Side-chain swaps in a minibinder against acyl carrier protein

The target is the acyl carrier protein of Treponema pallidum subsp. pallidum.

Target sequence: MDELFLRMRALVAEKLEVEEASITLDSSFRGDLGADSLDTYELVYAIEEEMGITIPDEKANEFETVRDAYEFIKSKVT

Starting binder: SEEERKARQARKVARLKDALEDLQEVNAAEPSPEGSFLVAEGEAIVDVHEREGLDFAELTRLGLIDDRATGALKFRMLRYARDVARR

A model of the two together, with the target as the first chain:
């Protein structure tokens, strides 16, 4: 299991208050995990703090699935 | 459950109020046009909540606040306070 994915999944579970084991790369933030924009932006902020990266506002708006966020974060963590 | 849903919404309101309080403290210590703008915007959201007695999901459904704009505002508030604190 990818360590980056596990760290991100833990943040998603915490911020969205969902079961960590239910989260997959194909999970939709809004449709499957029940997130609204407050949740989404709070999650993005938590990711910035945890990973030490900056996520542009426009990019944060484009995250529809966990995979979208994961791939962006992966591209920034070198 | 409905009780869990209401509790979650109450936590979202409380967290925005906490973010606003932190921002107000930061901006009072180091005033700036950006900080003052964000304080004013955050205060407007809280004022609507307190006046209507409705959580953010209810306010969004009624069109009294915008879901995306409110989320983006909170993000900017948190980032701004963090950036000033790190100076």
């Amino acid at each position: 299991m990818d360590e980056l994915f596990l760290r991100m999944r833990a943040l998603v579970a915490e911020k969205l208050e969902v079961e960590e084991a239910s989260i997959t790369l194909d999970s939709s933030f809004r449709g499957d995990l029940g997130a609204d924009s407050l949740d989404t932006y709070e999650l993005v902020y938590a990711i910035e703090e945890e990973m030490g990266i900056t996520i542009p506002d426009e990019k944060a708006n484009e995250f529809e699935t966990v995979r979208d966020a994961y791939e962006f974060i992966k591209s920034k963590v070198t | 459950s409905e009780e869990e849903r209401k509790a979650r919404q109450a936590r979202k309101v409380a967290r925005l109020k906490d973010a606003l309080e932190d921002l107000q403290e930061v901006n009072a210590a180091e005033p700036s046009p950006e900080g003052s703008f964000l304080v004013a915007e955050g205060e407007a959201i809280v004022d609507v909540h307190e006046r209507e007695g409705l959580d953010f999901a209810e306010l969004t459904r009624l069109g009294l606040i915008d879901d995306r704009a409110t989320g983006a505002l909170k993000f900017r508030m948190l980032r701004y306070a963090r950036d000033v604190a790190r100076r």

Every structure and binding outcome here is predicted by computation, and none is measured.

What happens when the binder's glycine 71 goes to leucine, phenylalanine 75 to methionine and arginine 79 to tyrosine? Gly71 grazes the target's Ser37, Leu38 and Tyr41, Phe75 rests on its Tyr41, Val44 and Tyr45, and Arg79 pairs with its Glu48 and Asp57.

Result: The mutant is a far poorer predicted binder than the start, which remains the parent sequence. It cannot be placed reliably on the target, so contacts cannot assign the blame.

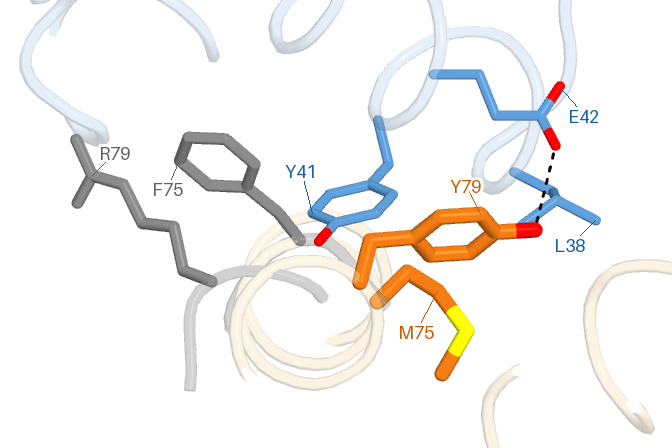
Arginine 79 to tyrosine and phenylalanine 75 to methionine, old binder overlaid on the new pose, with old side chains gray, new ones orange and target Leu38, Tyr41 and Glu42 blue. The close-ups each come from a single predicted structure, whose polar contacts are dashed; the text follows the consensus of the predictions, so the two can differ.

How do threonine 70 to tryptophan and arginine 82 to phenylalanine fare? Thr70 touches the target's Leu38, while Arg82 lies against its Tyr45 and forms salt bridges with Glu48 and Glu49.

Result: The modelled interaction gets much weaker, with no dependable binding pose. Added bulk or lost charge pairing could be responsible.

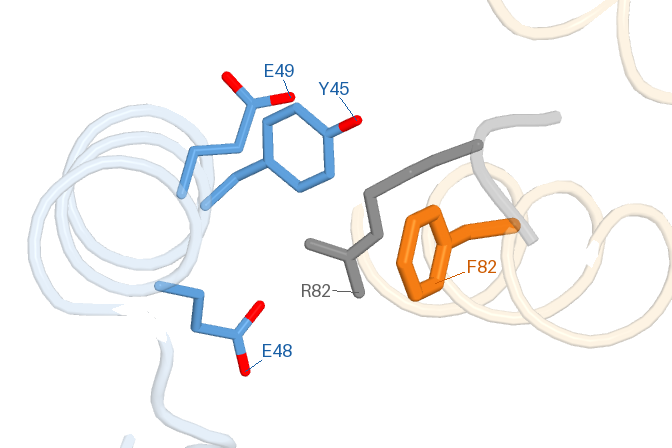
Arginine 82 to phenylalanine, with target Tyr45, Glu48 and Glu49.

What about lysine 17 to methionine with phenylalanine 75 to tyrosine? Lys17 makes no lasting target contact, whereas Phe75 covers the patch around the target's Val44.

Result: The pair is predicted to impair binding. Tyr75 hydrogen-bonds to the target's Glu48 and Ile55 backbone, and the binder's Arg79 loses those same partners, suggesting that the new hydroxyl competes for them.

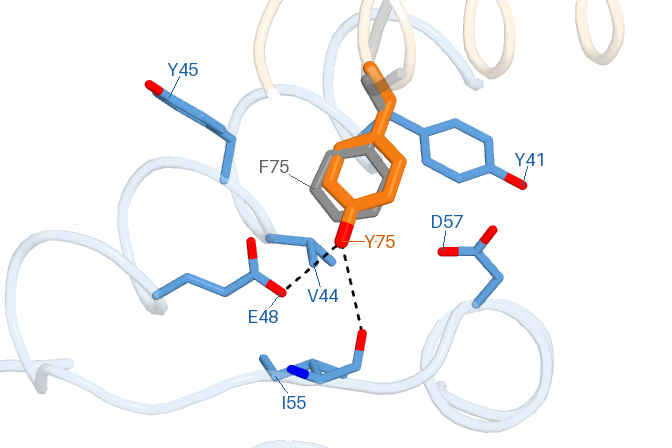
Phenylalanine 75 to tyrosine, with target Val44, Glu48 and Ile55.

What does arginine 79 to lysine do alone? Arg79 pairs with the target's Glu48 and Asp57 and hydrogen-bonds to its Ile55 backbone.

Result: The predicted effect is positive, and this mutant becomes the parent sequence. Lys79 keeps the salt bridges and also leans on the target's Tyr45. Its slimmer tip may fit these surroundings more easily.

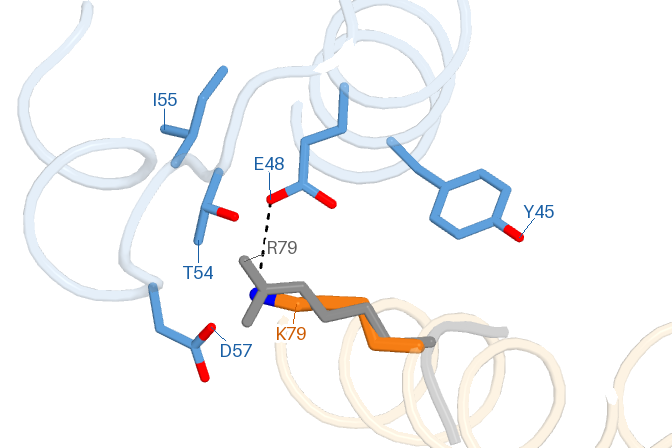
Arginine 79 to lysine, with target Tyr45, Glu48 and Asp57.

What follows from aspartate 67 to glutamate, arginine 68 to histidine and alanine 72 to leucine? Asp67 engages the target's Arg30 and Ser37, Arg68 hydrogen-bonds to its Asn61, and Ala72 touches its Tyr41.

Result: The modelled interaction gets stronger, and all three swaps carry forward. Glu67 extends to the target's Leu38, His68 hydrogen-bonds to its Tyr41, and Leu72 spans its Tyr41 and Asp57. Fuller packing around that tyrosine is a plausible cause, though no swap is isolated.

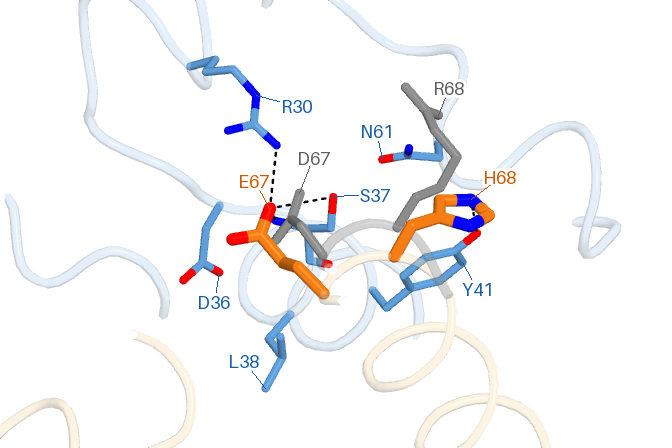
Aspartate 67 to glutamate and arginine 68 to histidine, with target Arg30, Ser37, Tyr41 and Asn61.

How does arginine 15 to tyrosine combine with glutamate 67 to aspartate? In this parent sequence, Arg15 pairs with the target's Glu42, and Glu67 contacts its Arg30 and Asp36 through Leu38.

Result: Predicted binding is essentially unchanged, so neither swap is kept. Tyr15 only brushes the target's Glu42, while Asp67 preserves the bonds to its Arg30 and Ser37, which either acid seems able to supply.

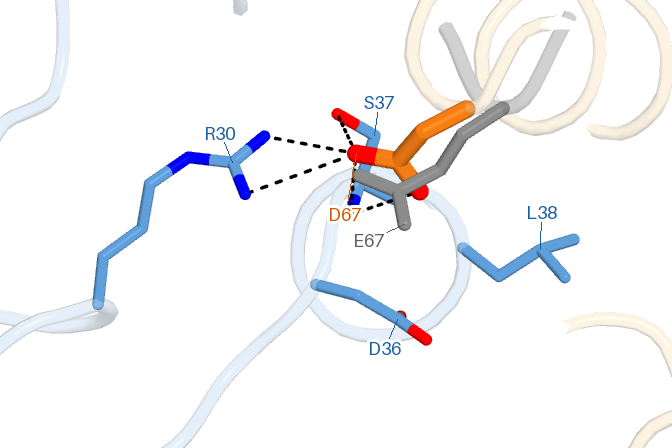
Glutamate 67 to aspartate, with target Arg30, Asp36, Ser37 and Leu38.

And if leucine 16 to phenylalanine accompanies glutamate 67 to aspartate? Leu16 has no consistent partner on the target, and Glu67 holds the target's Arg30 and Ser37.

Result: This is a slightly better predicted binder and the new parent sequence. Phe16 just reaches the target's Leu38, and the binder's Lys74 regains contact there. Better cover of that leucine might explain the small gain.

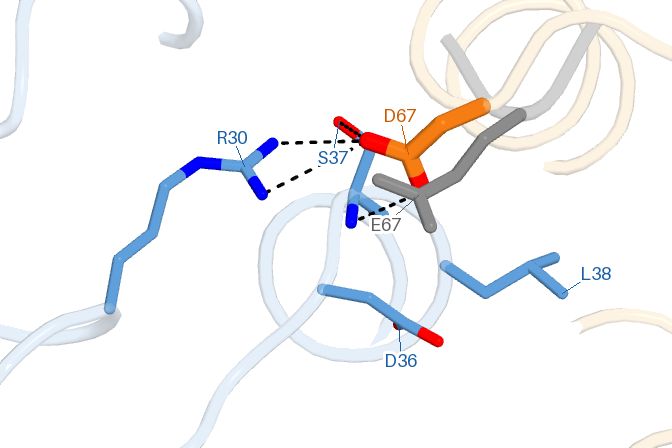
Glutamate 67 to aspartate, beside target Arg30 and Ser37.

What comes of arginine 15 to tyrosine with lysine 74 to valine? Arg15 now pairs with the target's Glu17, and Lys74 touches its Leu38 and pairs with its Glu42.

Result: The swaps are predicted to improve binding slightly, and both join the parent sequence. Tyr15 lies against the target's Glu42, while Val74 and the binder's Lys12 meet its Leu38. Packing apparently makes up for the lost salt bridges.

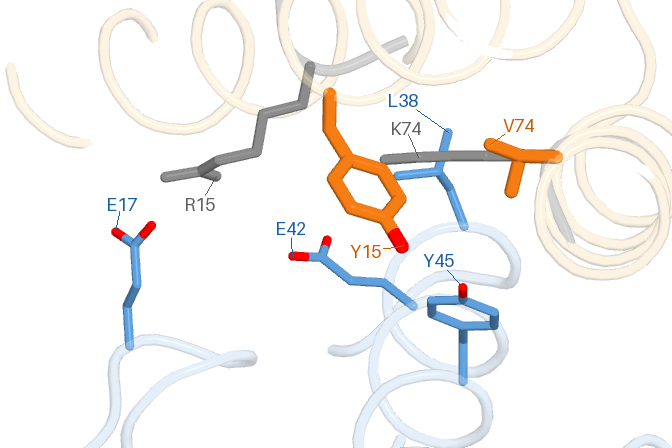
Arginine 15 to tyrosine and lysine 74 to valine, with target Glu17, Leu38 and Glu42.

How does the binder respond to arginine 8 to asparagine, histidine 68 to threonine and glycine 71 to methionine? Arg8 bonds to the target's Glu17, Asp39 and Leu16 backbone, His68 rests on its Tyr41 and Asn61, and Gly71 skims its Ser37, Leu38 and Tyr41.

Result: The predicted effect is strongly negative. Asn8 hydrogen-bonds to the target's Asp36, Thr68 makes little contact, and Met71 presses into the surface that glycine skimmed. The binder's Arg11 and Lys12 lose their salt bridges, perhaps because the binder is pushed out of position.

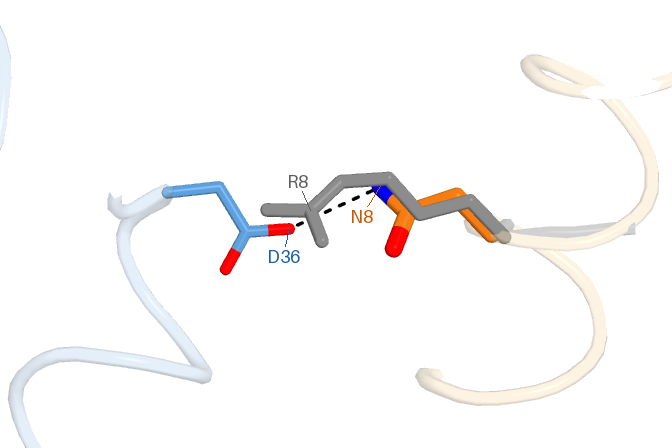
Arginine 8 to asparagine near target Asp36, with the old binder overlaid on the new pose.

What is the effect of aspartate 67 to glutamate, phenylalanine 75 to histidine and arginine 82 to methionine? Asp67 holds the target's Arg30 and Ser37, Phe75 covers its Val44 patch, and Arg82 pairs with its Glu48 and Glu49.

Result: The mutant is a much poorer predicted binder. Glu67 keeps the aspartate's bonds. His75 hydrogen-bonds to the target's Glu48 and Asp57 but leaves Val44, and Met82 retains packing without salt bridges. Losing both hydrophobic contact and charge pairing probably accounts for the drop.

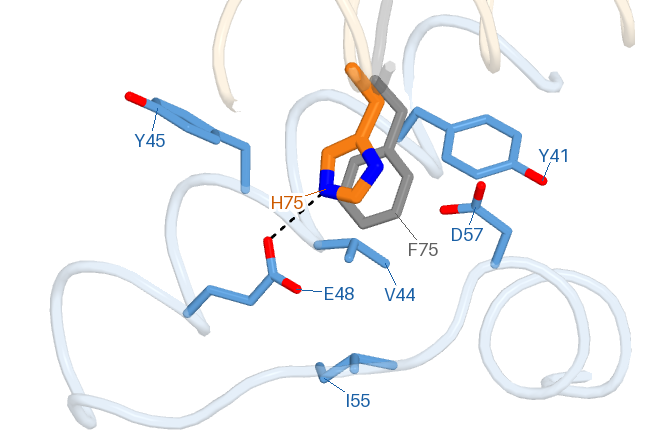
Phenylalanine 75 to histidine, with target Val44, Glu48 and Asp57.

Where do valine 74 to leucine, leucine 78 to methionine and lysine 79 to arginine lead? Val74 touches the target's Leu38, Leu78 its Tyr45, and Lys79 its Tyr45, Glu48 and Ile55 backbone.

Result: The modelled interaction stays about level, and the parent sequence stands. Leu74 and Met78 keep the same partners, while Arg79 gives up the target's Tyr45 and pairs with Asp57. Lysine's earlier advantage may depend on context or be offset by the other swaps.

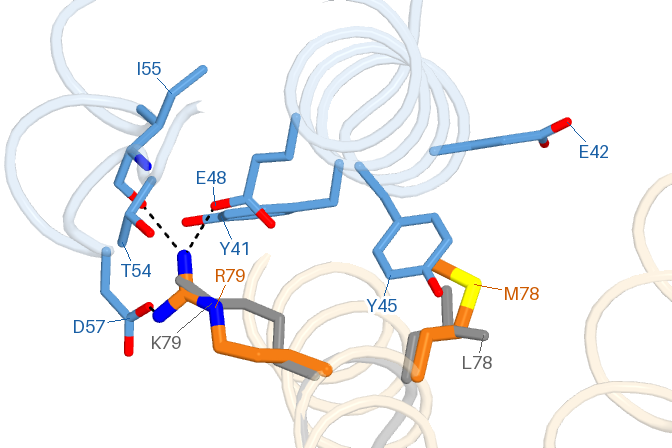
Lysine 79 to arginine and leucine 78 to methionine, with target Tyr45, Glu48 and Asp57.

What does glycine 71 to histidine do by itself? Gly71 lies close to the target's Ser37, Leu38 and Tyr41 with hardly any contact.

Result: This swap is predicted to impair binding severely. His71 fits against those residues and hydrogen-bonds to the Leu38 backbone, but the binder's Asp67 loses the target's Arg30, and Arg8 loses the target's Leu16. A large side chain here probably acts as a wedge, making local contacts at the expense of others.

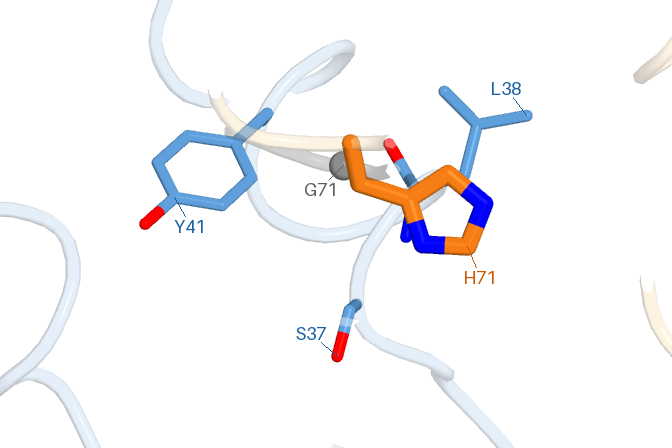
Glycine 71 to histidine, with target Ser37, Leu38 and Tyr41.

What about alanine 40 to serine, aspartate 67 to glutamate and leucine 78 to methionine? Ala40 has no regular target contact, Asp67 bonds to the target's Arg30 and Ser37, and Leu78 lies on its Tyr45.

Result: The predicted effect is roughly neutral, and none is retained. Ser40 gains no partner, and Glu67 and Met78 keep their predecessors' contacts, so these conservative swaps appear to be tolerated.

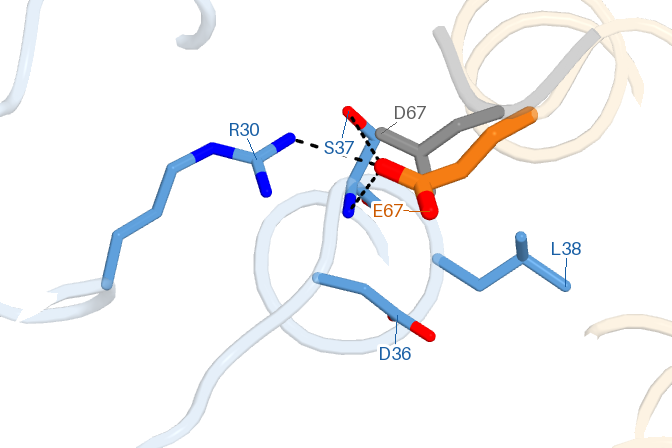
Aspartate 67 to glutamate, with target Arg30, Ser37 and Leu38.

How do arginine 8 to glutamate and lysine 12 to asparagine turn out? Arg8 forms salt bridges with the target's Glu17 and Asp39, and Lys12 with its Asp36 and Asp39.

Result: The modelled interaction gets weaker. Glu8 puts a negative charge beside the target's Asp39, and Asn12 offers its Asp36 a hydrogen bond but no charge. This acidic patch likely prefers positive partners.

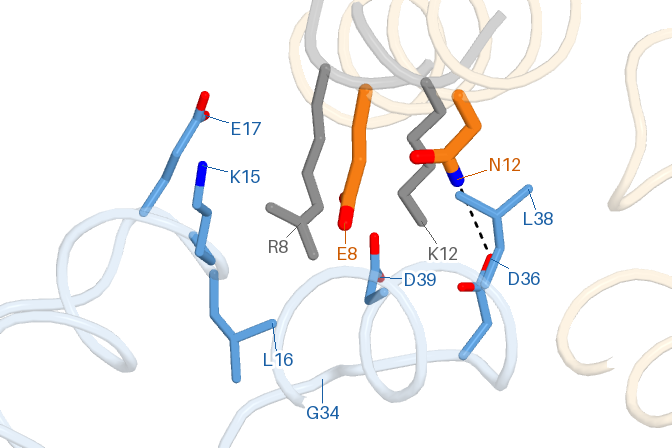
Arginine 8 to glutamate and lysine 12 to asparagine, with target Glu17, Asp36 and Asp39.

What happens with arginine 8 to tryptophan and phenylalanine 75 to tryptophan? Arg8 bonds to the target's Leu16, Glu17 and Asp39, and Phe75 sits among its Tyr41, Val44 and Tyr45.

Result: Binding is predicted to be greatly impaired. Trp8 touches the same residues without the polar bonds. Trp75 reaches the target's Ile55 and Ala60 and hydrogen-bonds to its Asp57, which the binder's Leu72 no longer touches. Lost charge, crowding or both could be the cause.

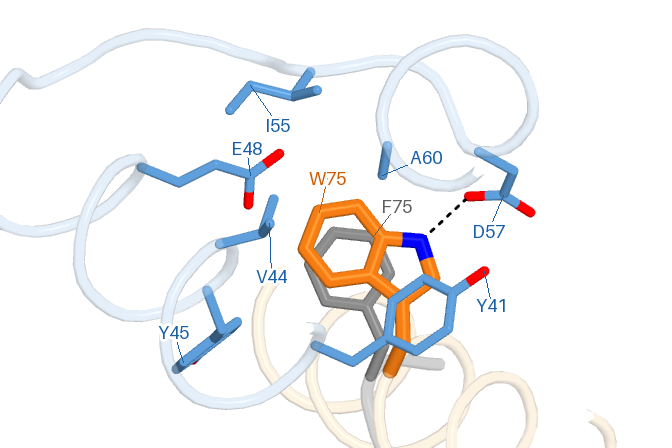
Phenylalanine 75 to tryptophan, with target Tyr41, Ile55, Asp57 and Ala60.

The best design overall, a far better predicted binder than the start, differs from it by Tyr15, Phe16, His68, Leu72, Val74 and Lys79.

Final binder: SEEERKARQARKVAYFKDALEDLQEVNAAEPSPEGSFLVAEGEAIVDVHEREGLDFAELTRLGLIDDHATGLLVFRMLKYARDVARR

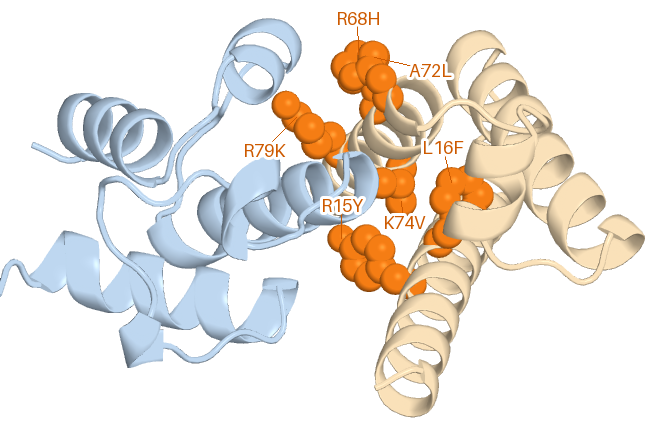
The final complex, target pale blue and binder pale orange, with side chains that differ from the start as orange spheres.

The predictions favor a hydrophobic center flanked by positive charge. On the binder's fourth helix, Phe75 covers the target's Tyr41, Val44 and Tyr45, with His68 and Leu72 adding packing on Tyr41. Nonpolar side chains at binder positions 74 and 78 suit the target's Leu38 and Tyr45, and either acid at 67 serves its Arg30 and Ser37. On one flank, the binder's Arg8, Arg11 and Lys12 meet the target's Glu17, Asp36 and Asp39. On the other, the binder's Arg76, Lys79, Arg82 and Arg86 meet the target's Glu48, Glu49 and Asp57.

The predictions most clearly disfavor bulk at binder position 71, where glycine seems to allow a close approach. They also argue against replacing Phe75 or removing the positive charges at 8, 12 and 82, although those swaps appear only in combination with others.